Mutating a nanobody against a Sel1 repeat protein from Litoribrevibacter

Target, a Sel1 repeat family protein: MRLFQFCADRGHVLASSVYGHILLFRGVSPWDKKQGVDYLSYAAEQGDAKAAYQMSELISEETFGLQGDEGRIFGYLLMAAKADHLLAQQKLLALVESGSVHRLADMNSTDKAFIKQLQSRHC

Starting binder, a nanobody of 126 residues: QVQLVESGGGLVQAGDSLRLSCAASGRTSSIRGMAWFRQAPGKEREFVAAITTIVGSTYYADSVRGRFTISKDNAKNTVNLRMNSLKSEDTAIYYCAASVRINFSLIPRPEFYDYWGQGTQVTVSS

Backbone model:
């Protein structure tokens, strides 16, 4: 516990992901859970696949003070998918196929290419 | 650097509402959280409320929870504090603060915040 907090507070990405998870699921107060989300969001932005996927789930569930936002959910799933998170890749493709096609028009060319490459894989 | 300008302070009566605003300018893209602190005469500066930039998590001191609401307008880089059901105990100078730090465990601590406004007076008469 204390070691993860110490490292997370110094910017270690994996430690931020782990400490954020601990606060979210072992914390007893709404304060702890909100701090957990903030640490997870930092880790996700730094490329941690598990943190990015967890953020997409938390936003979908509108838990811990988060508001649902399809754009934010899609963004976090994309981050996780680019970091080889398999379940995130599957969910991202499901979103694209279910009627979120217009979100592709709002994306940069690199991300569009990534999604098209992911679609071309047989699954 | 970041500059913070508070507005909206004034004299009100107990039970009234008041809205404070804090406009951030300069290198605002690095801000990870903004907060309000207050300082009554003869007392230490105390945490009131905070909001994080990316997630929008809100944090409140126990003394104001349920009465005050912090919100942000990302387009204007503005953070607002709506204060309802004001009490004489809320009389203080209110300071806006901003942080670029990642040690979120310190959100209620002044040490977490890198930039501070000059403060705006709120006076609540009975």
């Amino acid at each position: 516990m204390r070691l993860f907090q110490f490292c997370a507070d110094r910017g270690h990405v994996l430690a931020s992901s782990v400490y954020g998870h601990i606060l979210l699921f072992r914390g007893v107060s709404p304060w702890d859970k909100k701090q957990g989300v903030d640490y997870l969001s930092y880790a996700a932005e730094q490329g941690d696949a598990k943190a990015a996927y967890q953020m997409s789930e938390l936003i979908s569930e509108e838990t811990f003070g988060l508001q649902g936002d399809e754009g934010r959910i899609f963004g976090y799933l994309l981050m996780a998918a680019k970091a080889d998170h398999l379940l995130a890749q599957q969910k991202l493709l499901a979103l694209v196929e279910s009627g979120s096609v217009h979100r592709l028009a709002d994306m940069n060319s690199t991300d569009k290419a990534f999604i098209k490459q992911l679609q071309s894989r047989h699954c | 650097q970041v500059q913070l300008v508070e507005s909206g302070g004034g004299l009100v009566q107990a039970g009234d509402s008041l809205r404070l605003s804090c406009a951030a300018s300069g290198r605002t893209s690095s801000i990870r959280g903004m907060a309000w602190f207050r300082q009554a005469p003869g007392k230490e500066r105390e945490f009131v409320a905070a909001i994080t930039t990316i997630v929008g998590s809100t944090y409140y001191a126990d003394s104001v929870r349920g009465r005050f609401t912090i919100s942000k307008d990302n387009a204007k880089n503005t953070v607002n504090l709506r204060m309802n059901s004001l009490k004489s105990e809320d009389t203080a100078i209110y300071y806006c603060a901003a942080s670029v730090r990642i040690n979120f465990s310190l959100i209620p601590r002044p040490e977490f915040y890198d930039y501070w406004g000059q403060g705006t007076q709120v006076t609540v008469s009975s």

The site was mostly helical. Its centre ran from target Trp31 to Glu45, with the acidic Asp38 beside the aromatic Tyr39 and Tyr42. Target Gln5 through Gly11 formed one flank, and the Phe64 to Leu66 loop and Arg72 formed another. The nanobody reached this surface mainly through two of its binding loops, with CDR2 around target Lys34 and Asp38, and CDR3 across Asp9, Tyr39 and Tyr42.

Residues are numbered sequentially along each chain, not by an antibody scheme. All structures and binding effects here were predicted by computation, and none was measured. Each round mutated the best design so far, called the reference.

Round 1 compared I102R with the starting design, and predicted binding was much worse. Binder Ile102, in CDR3, had rested against target Gly11 and Tyr42. The variant could not be placed reliably, but a long, charged side chain was probably a poor replacement for a hydrophobic one beside that ring.

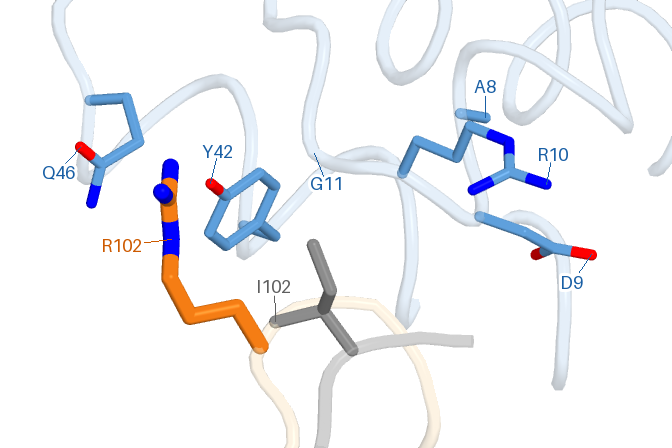
I102R laid onto the earlier design's pose near target Gly11 and Tyr42, with the old side chain gray, the new one orange and target residues blue. The close-ups each come from a single predicted structure, whose polar contacts are dashed; a bond that most other predictions lack is treated as absent in the text.

In round 2, N103Y was annotated as strongly lowering predicted affinity. Binder Asn103, in CDR3, had lain against target Asp9. With tyrosine there was no dependable model of the complex, so crowding by the larger ring was only a possible explanation.

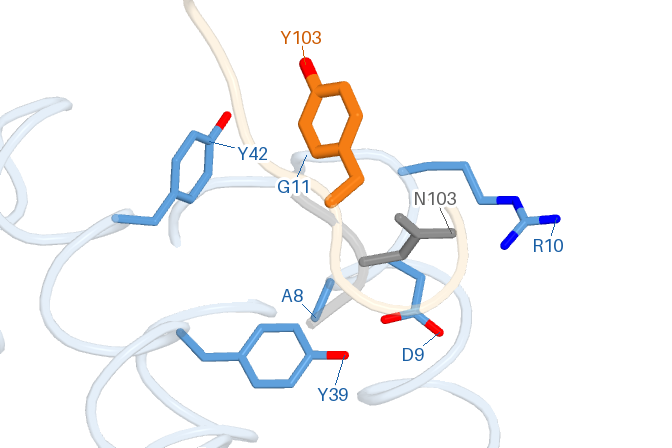
N103Y with target Asp9, Arg10, Tyr39 and Tyr42.

With I54S in the sequence in round 3, computed affinity was about unchanged. Binder Ile54, in CDR2, had hydrogen-bonded to target Arg72 through its backbone. Serine bonded to target Ser41 and Glu45 instead, while binder Thr58 lost a hydrogen bond to target Lys34. The exchange of polar contacts appeared roughly even, and the mutation was not kept.

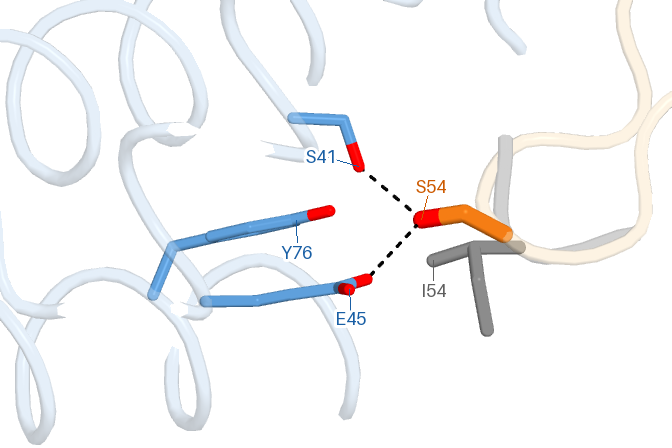
I54S with target Ser41, Glu45 and Tyr76.

In round 4, the F104I substitution greatly reduced modelled affinity. Binder Phe104, in CDR3, had packed against target Asp38 and Tyr39, with backbone hydrogen bonds to Gln35 and Tyr39. No trustworthy pose emerged for the variant. Isoleucine branches next to the backbone and may have disturbed both the packing and those bonds.

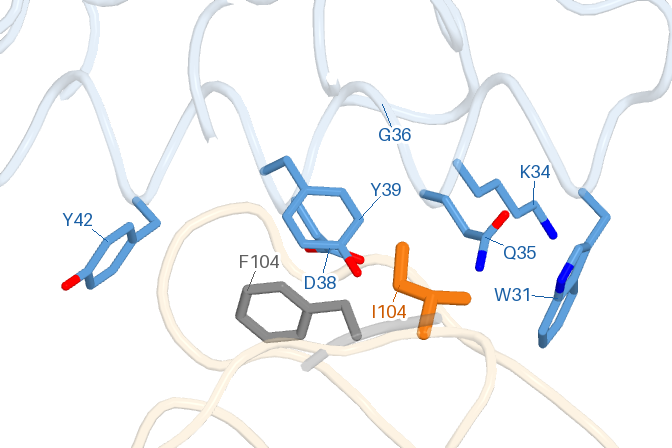
F104I with target Gln35, Asp38, Tyr39 and Tyr42.

Round 5 set V55F+F104L+S105R against the reference, and predicted binding was about equivalent. In CDR2, binder Phe55 kept valine's contacts with target Val37 and Leu66 and also reached Ser41, Met55, Arg72 and Tyr76. Binder Leu104 preserved the phenylalanine's packing and backbone bonds. Binder Ser105 had hydrogen-bonded to target Gln5, Asp9 and Tyr39, whereas arginine lay against Gln5, formed a salt bridge with Asp9 and made a backbone bond to Gln35. The broader contact brought no net gain, and the reference stayed.

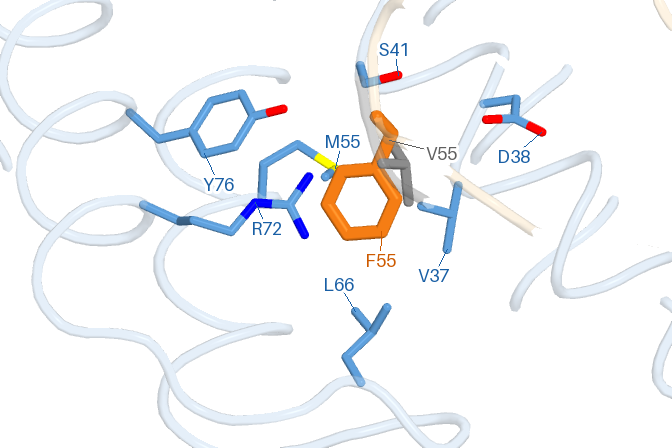
V55F with target Val37, Met55, Leu66, Arg72 and Tyr76.

In round 6, N103Y+P108K was classed as sharply lowering predicted affinity. These CDR3 positions had touched target Asp9 and Trp31, respectively, and the variant's placement was uncertain. Replacing a rigid proline beside tryptophan with a flexible, charged lysine may have hurt, although N103Y alone had already caused a large drop.

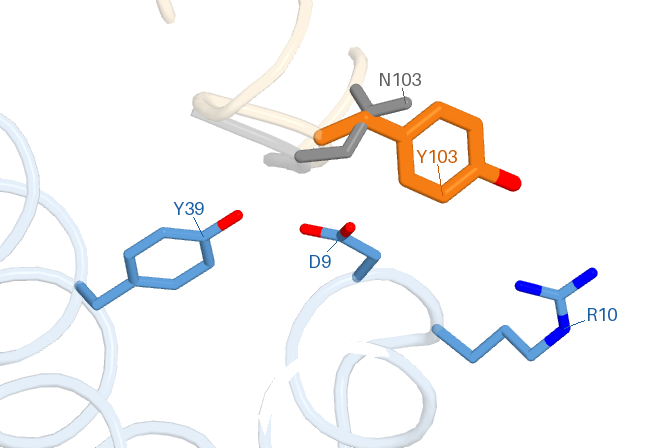
N103Y with target Asp9, Arg10 and Tyr39.

Once T58V+Y59D+F104Y was introduced in round 7, expected affinity was far lower. In CDR2, binder Thr58 had hydrogen-bonded to target Lys34, and binder Tyr59 had covered target Trp31, Lys34 and Gln35 while bonding to Asp38. No reliable complex was obtained. Aspartate would remove that aromatic cover and put negative charge near target Asp38, but its effect could not be separated from the other mutations.

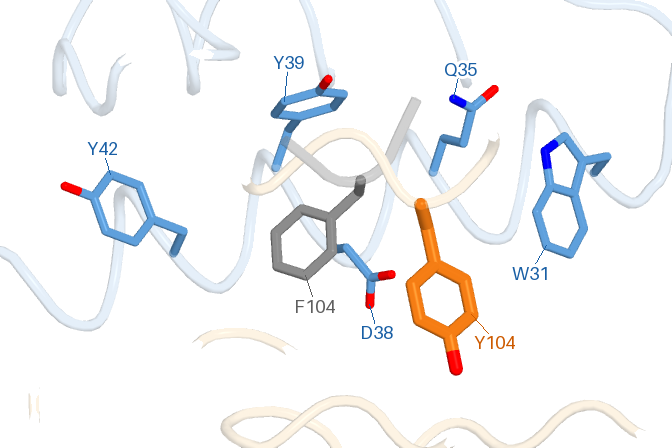
F104Y with target Trp31, Gln35, Asp38, Tyr39 and Tyr42.

In round 8, V55A+N103G+S105D greatly reduced computed affinity. The original residues had contacted both flanks, including target Leu66 and Asp9, and the variant had no well-defined binding position. Glycine may have loosened CDR3, and binder Asp105 may have been repelled by target Asp9.

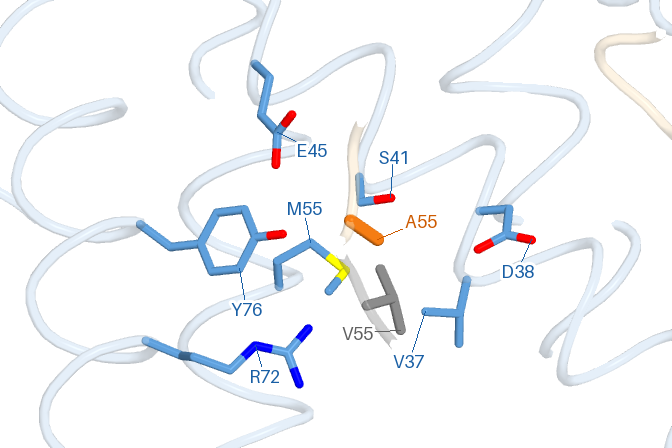
V55A with target Val37, Asp38, Ser41 and Arg72.

Round 9 weighed I102V against the reference, and predicted binding was better. Binder Val102 held on to target Tyr42 but gave up isoleucine's contact with Gly11, and binder Thr58 lost a hydrogen bond to target Lys34. These losses did not explain the gain, though a shorter hydrophobic side chain may have fitted more easily. The variant became the reference.

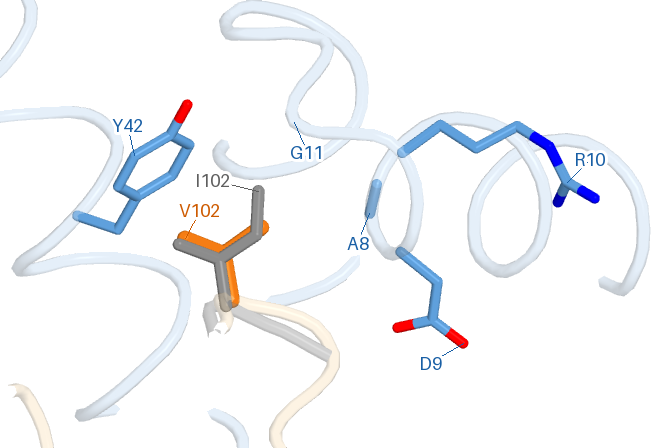
I102V with target Ala8 through Gly11 and Tyr42.

In round 10, F104W+S105Y was annotated as strongly lowering modelled affinity. In the reference, binder Phe104 sat among target Asp38, Tyr39 and Tyr42, and binder Ser105 bonded to target Gln5, Asp9 and Tyr39. The variant could not be positioned with confidence. Enlarging both neighbours may have exceeded the available space.

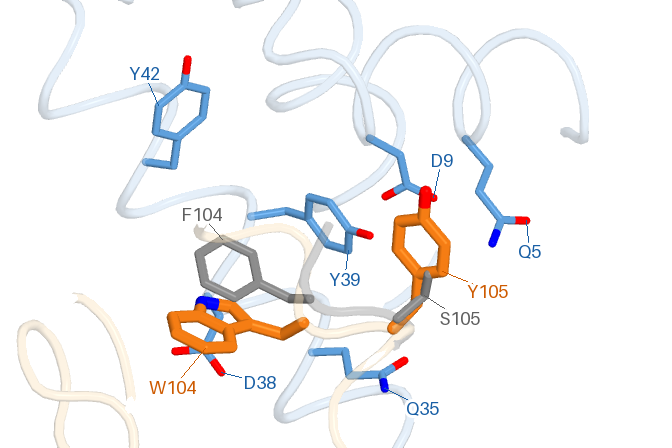
F104W+S105Y laid onto the earlier design's pose, with target Gln5, Asp9, Asp38 and Tyr39.

With R32L+V55A in place in round 11, predicted affinity was higher. Binder Leu32, in CDR1, retained arginine's packing against target Tyr42 but lost its salt bridge to Glu45. Binder Ala55 only grazed target Val37, where valine had packed. Elsewhere, binder Ile54 gained contact with target Ser41 and Tyr42, and binder Ser105 lost its bond to target Asp9. The smaller side chains may have let CDR2 settle against the helix, though neither could be credited alone. Both were carried forward with I102V.

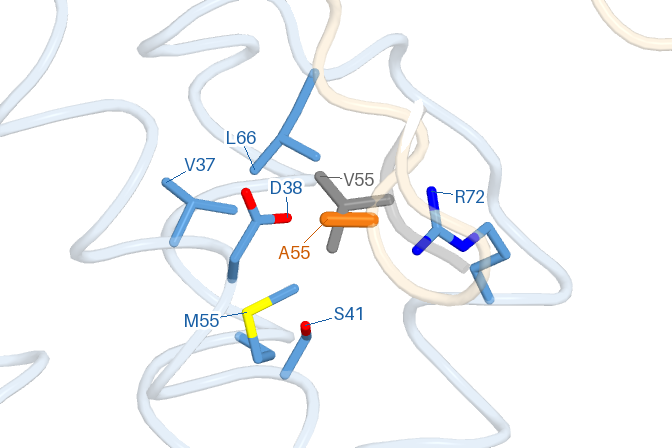
V55A with target Val37, Asp38, Ser41, Leu66 and Arg72.

In round 12, T52S+F104E+I107H sharply reduced expected affinity. All three binder positions lay near target Asp38: Thr52 in CDR2 hydrogen-bonded to it, Phe104 pressed against it, and Ile107 in CDR3 just brushed it. The new contacts could not be established. Putting glutamate beside that acid, in place of a hydrophobic ring, was a plausible cause.

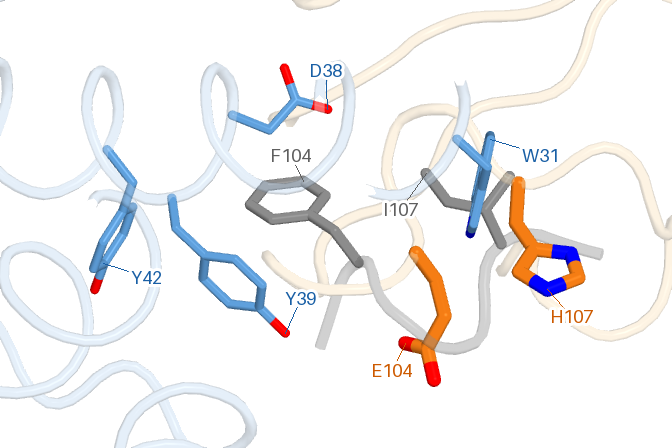
F104E+I107H with target Trp31, Asp38, Tyr39 and Tyr42.

Round 13 tested F104Y alone against the reference, and computed binding was much worse. Binder Tyr104 still touched target Asp38 and Tyr39, but lost the packing against Tyr42 and the backbone bond to Tyr39. Binder Val102 picked up contact with target Tyr39. The added hydroxyl may have been hard to accommodate, shifting the loop out of position.

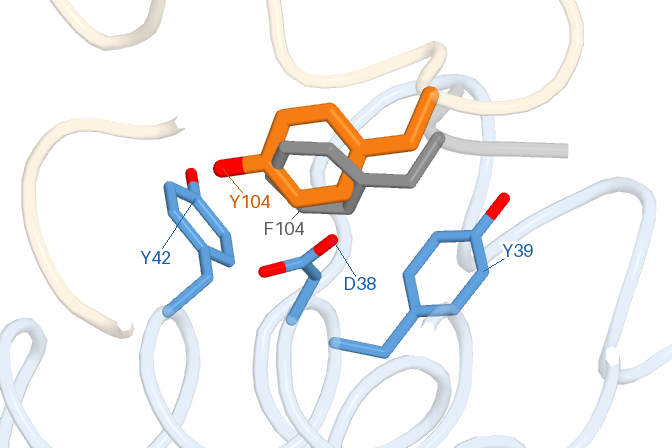
F104Y with target Asp38, Tyr39 and Tyr42.

In round 14, I54L+S57Q+L106A was predicted to be affinity-enhancing. Binder Leu54 kept the packing against target Ser41, Tyr42 and Glu45, without the backbone bond to Arg72. Also in CDR2, binder Gln57 traded serine's bond to target Asp38 for packing along Lys34, Val37 and Asp38 and a hydrogen bond to the Phe64 backbone. Binder Ala55 now rested on target Val37, while CDR3 position 106 had no steady contact before or after. Glutamine's longer reach may have helped, but it was not tested alone. All three mutations entered the reference.

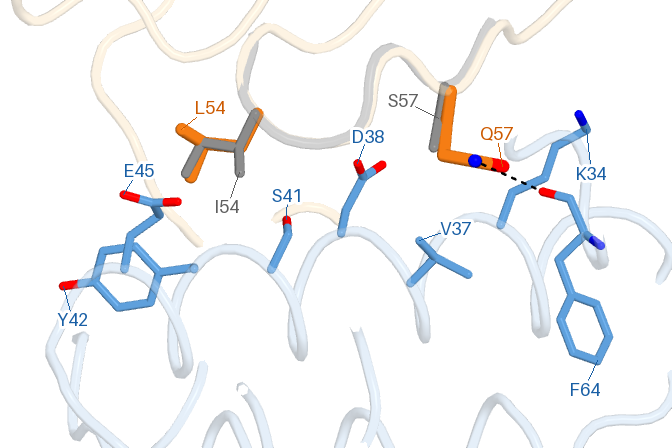
I54L+S57Q with target Lys34, Val37, Asp38, Ser41, Tyr42, Glu45 and Phe64.

Once N103Y was added to this reference in round 15, modelled affinity was far lower. Binder Tyr103 touched target Asp9 as asparagine had, but binder Phe104 lost contact with target Tyr42. This suggested that a bulky residue could keep its own contact while displacing its neighbour.

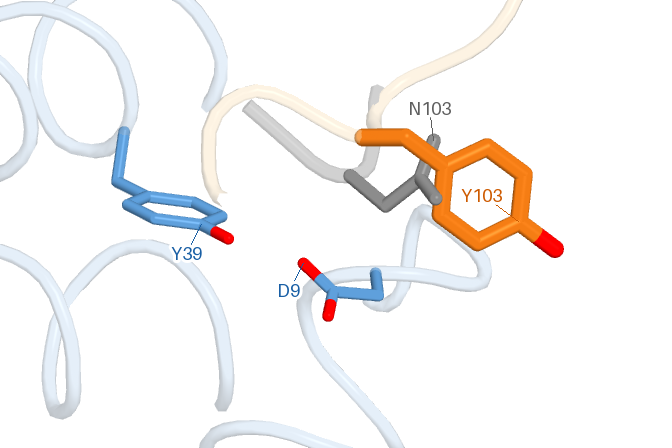
N103Y with target Asp9 and Tyr39.

In round 16, L54F+S105D greatly reduced predicted affinity. Binder Phe54 kept leucine's packing partners and added a backbone bond to target Arg72. Binder Asp105 lost serine's backbone bond to target Tyr39 and only skimmed Trp31 and Gln35. Contacts gained by binder Leu32, Val102 and Phe104 did not compensate. Repulsion from target Asp9 was a possible cause, though S105D was never isolated.

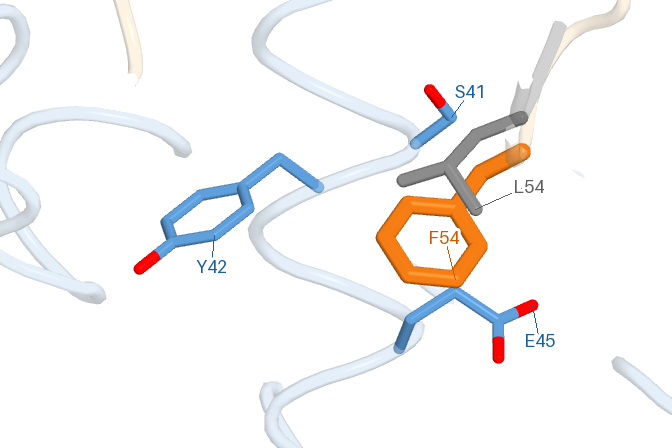
L54F with target Ser41, Tyr42 and Glu45.

Round 17 compared F104L+S105V+I107L with the reference, and predicted binding was much worse. Binder Phe104 and Ser105 had both made backbone bonds to target Tyr39, and binder Ile107 had scarcely reached target Asp38. The variant gave no reliable pose. Leucine at 104 had been tolerated in round 5, so the branched valine, the change at 107 or the different surrounding sequence may have mattered.

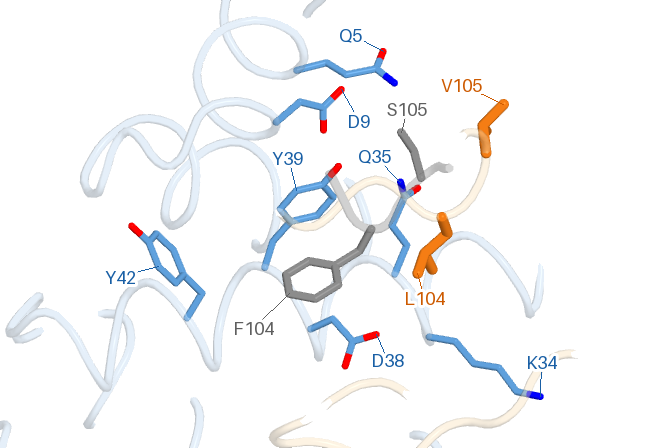
F104L+S105V with target Gln5, Asp9, Asp38, Tyr39 and Tyr42.

In round 18, N103K+F104M was classed as strongly lowering computed affinity. Binder Asn103 had met target Asp9, and binder Phe104 had met target Asp38, Tyr39 and Tyr42. Lysine could in principle pair with Asp9, but no dependable complex supported that. Two flexible side chains may have held the loop's shape poorly.

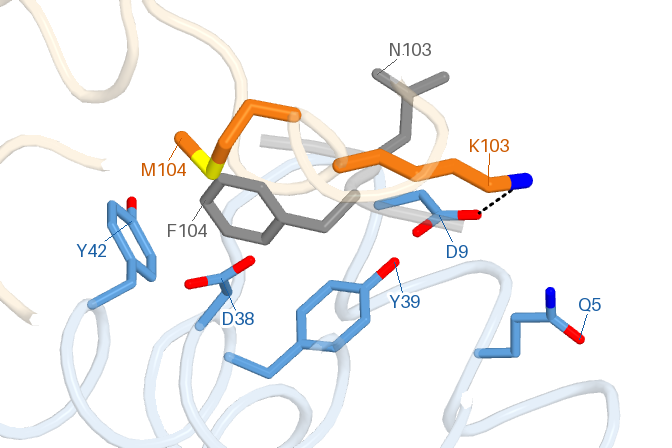
N103K+F104M with target Gln5, Asp9, Asp38, Tyr39 and Tyr42.

The best design was the reference from round 14, carrying R32L+I54L+V55A+S57Q+I102V+L106A. Its predicted binding was far better than that of the starting design, and its interface was modelled with confidence.

Final sequence: QVQLVESGGGLVQAGDSLRLSCAASGRTSSILGMAWFRQAPGKEREFVAAITTLAGQTYYADSVRGRFTISKDNAKNTVNLRMNSLKSEDTAIYYCAASVRVNFSAIPRPEFYDYWGQGTQVTVSS

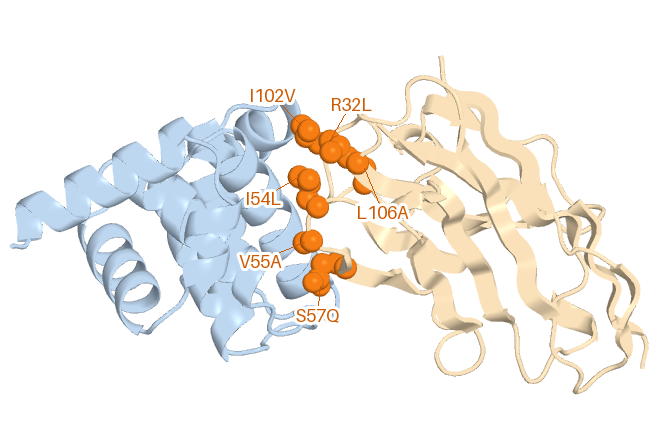
The whole final complex, with the target pale blue, the binder pale orange and the side chains that differ from the start as orange spheres.

The predictions favored a binder that covered the target's aromatic residues with nonpolar surface and met its Asp38 with neutral hydrogen-bonding groups. Binder Phe47, Tyr59 and Pro108 lay against target Trp31, binder Thr52 and Tyr59 bonded to target Asp38, and the backbone of binder Thr58 bonded to target Lys34. These roles rested on modelled contacts, since none of these positions was mutated alone.

In CDR3, the predictions favored a compact hydrophobic valine at 102, asparagine at 103, phenylalanine at 104 and a small serine at 105. That arrangement kept packing against target Tyr42 and backbone bonds to Tyr39. Leucine at 104 and arginine at 105 were tolerated in one combination, without gain. CDR2 offered more freedom at 54, 55 and 57, where the preferred set was a leucine along the helix, a small alanine by target Val37 and a glutamine long enough to reach the target Phe64 backbone. These arrived in groups with binder Leu32 and Ala106, so their separate contributions remained unknown.

The clearest things to avoid, by these predictions, were arginine at 102, tyrosine at 103, and isoleucine or tyrosine at 104. Acidic residues at binder positions 59, 104 and 105, close to target Asp38 or Asp9, also appeared unfavorable, although they were tried only alongside other mutations.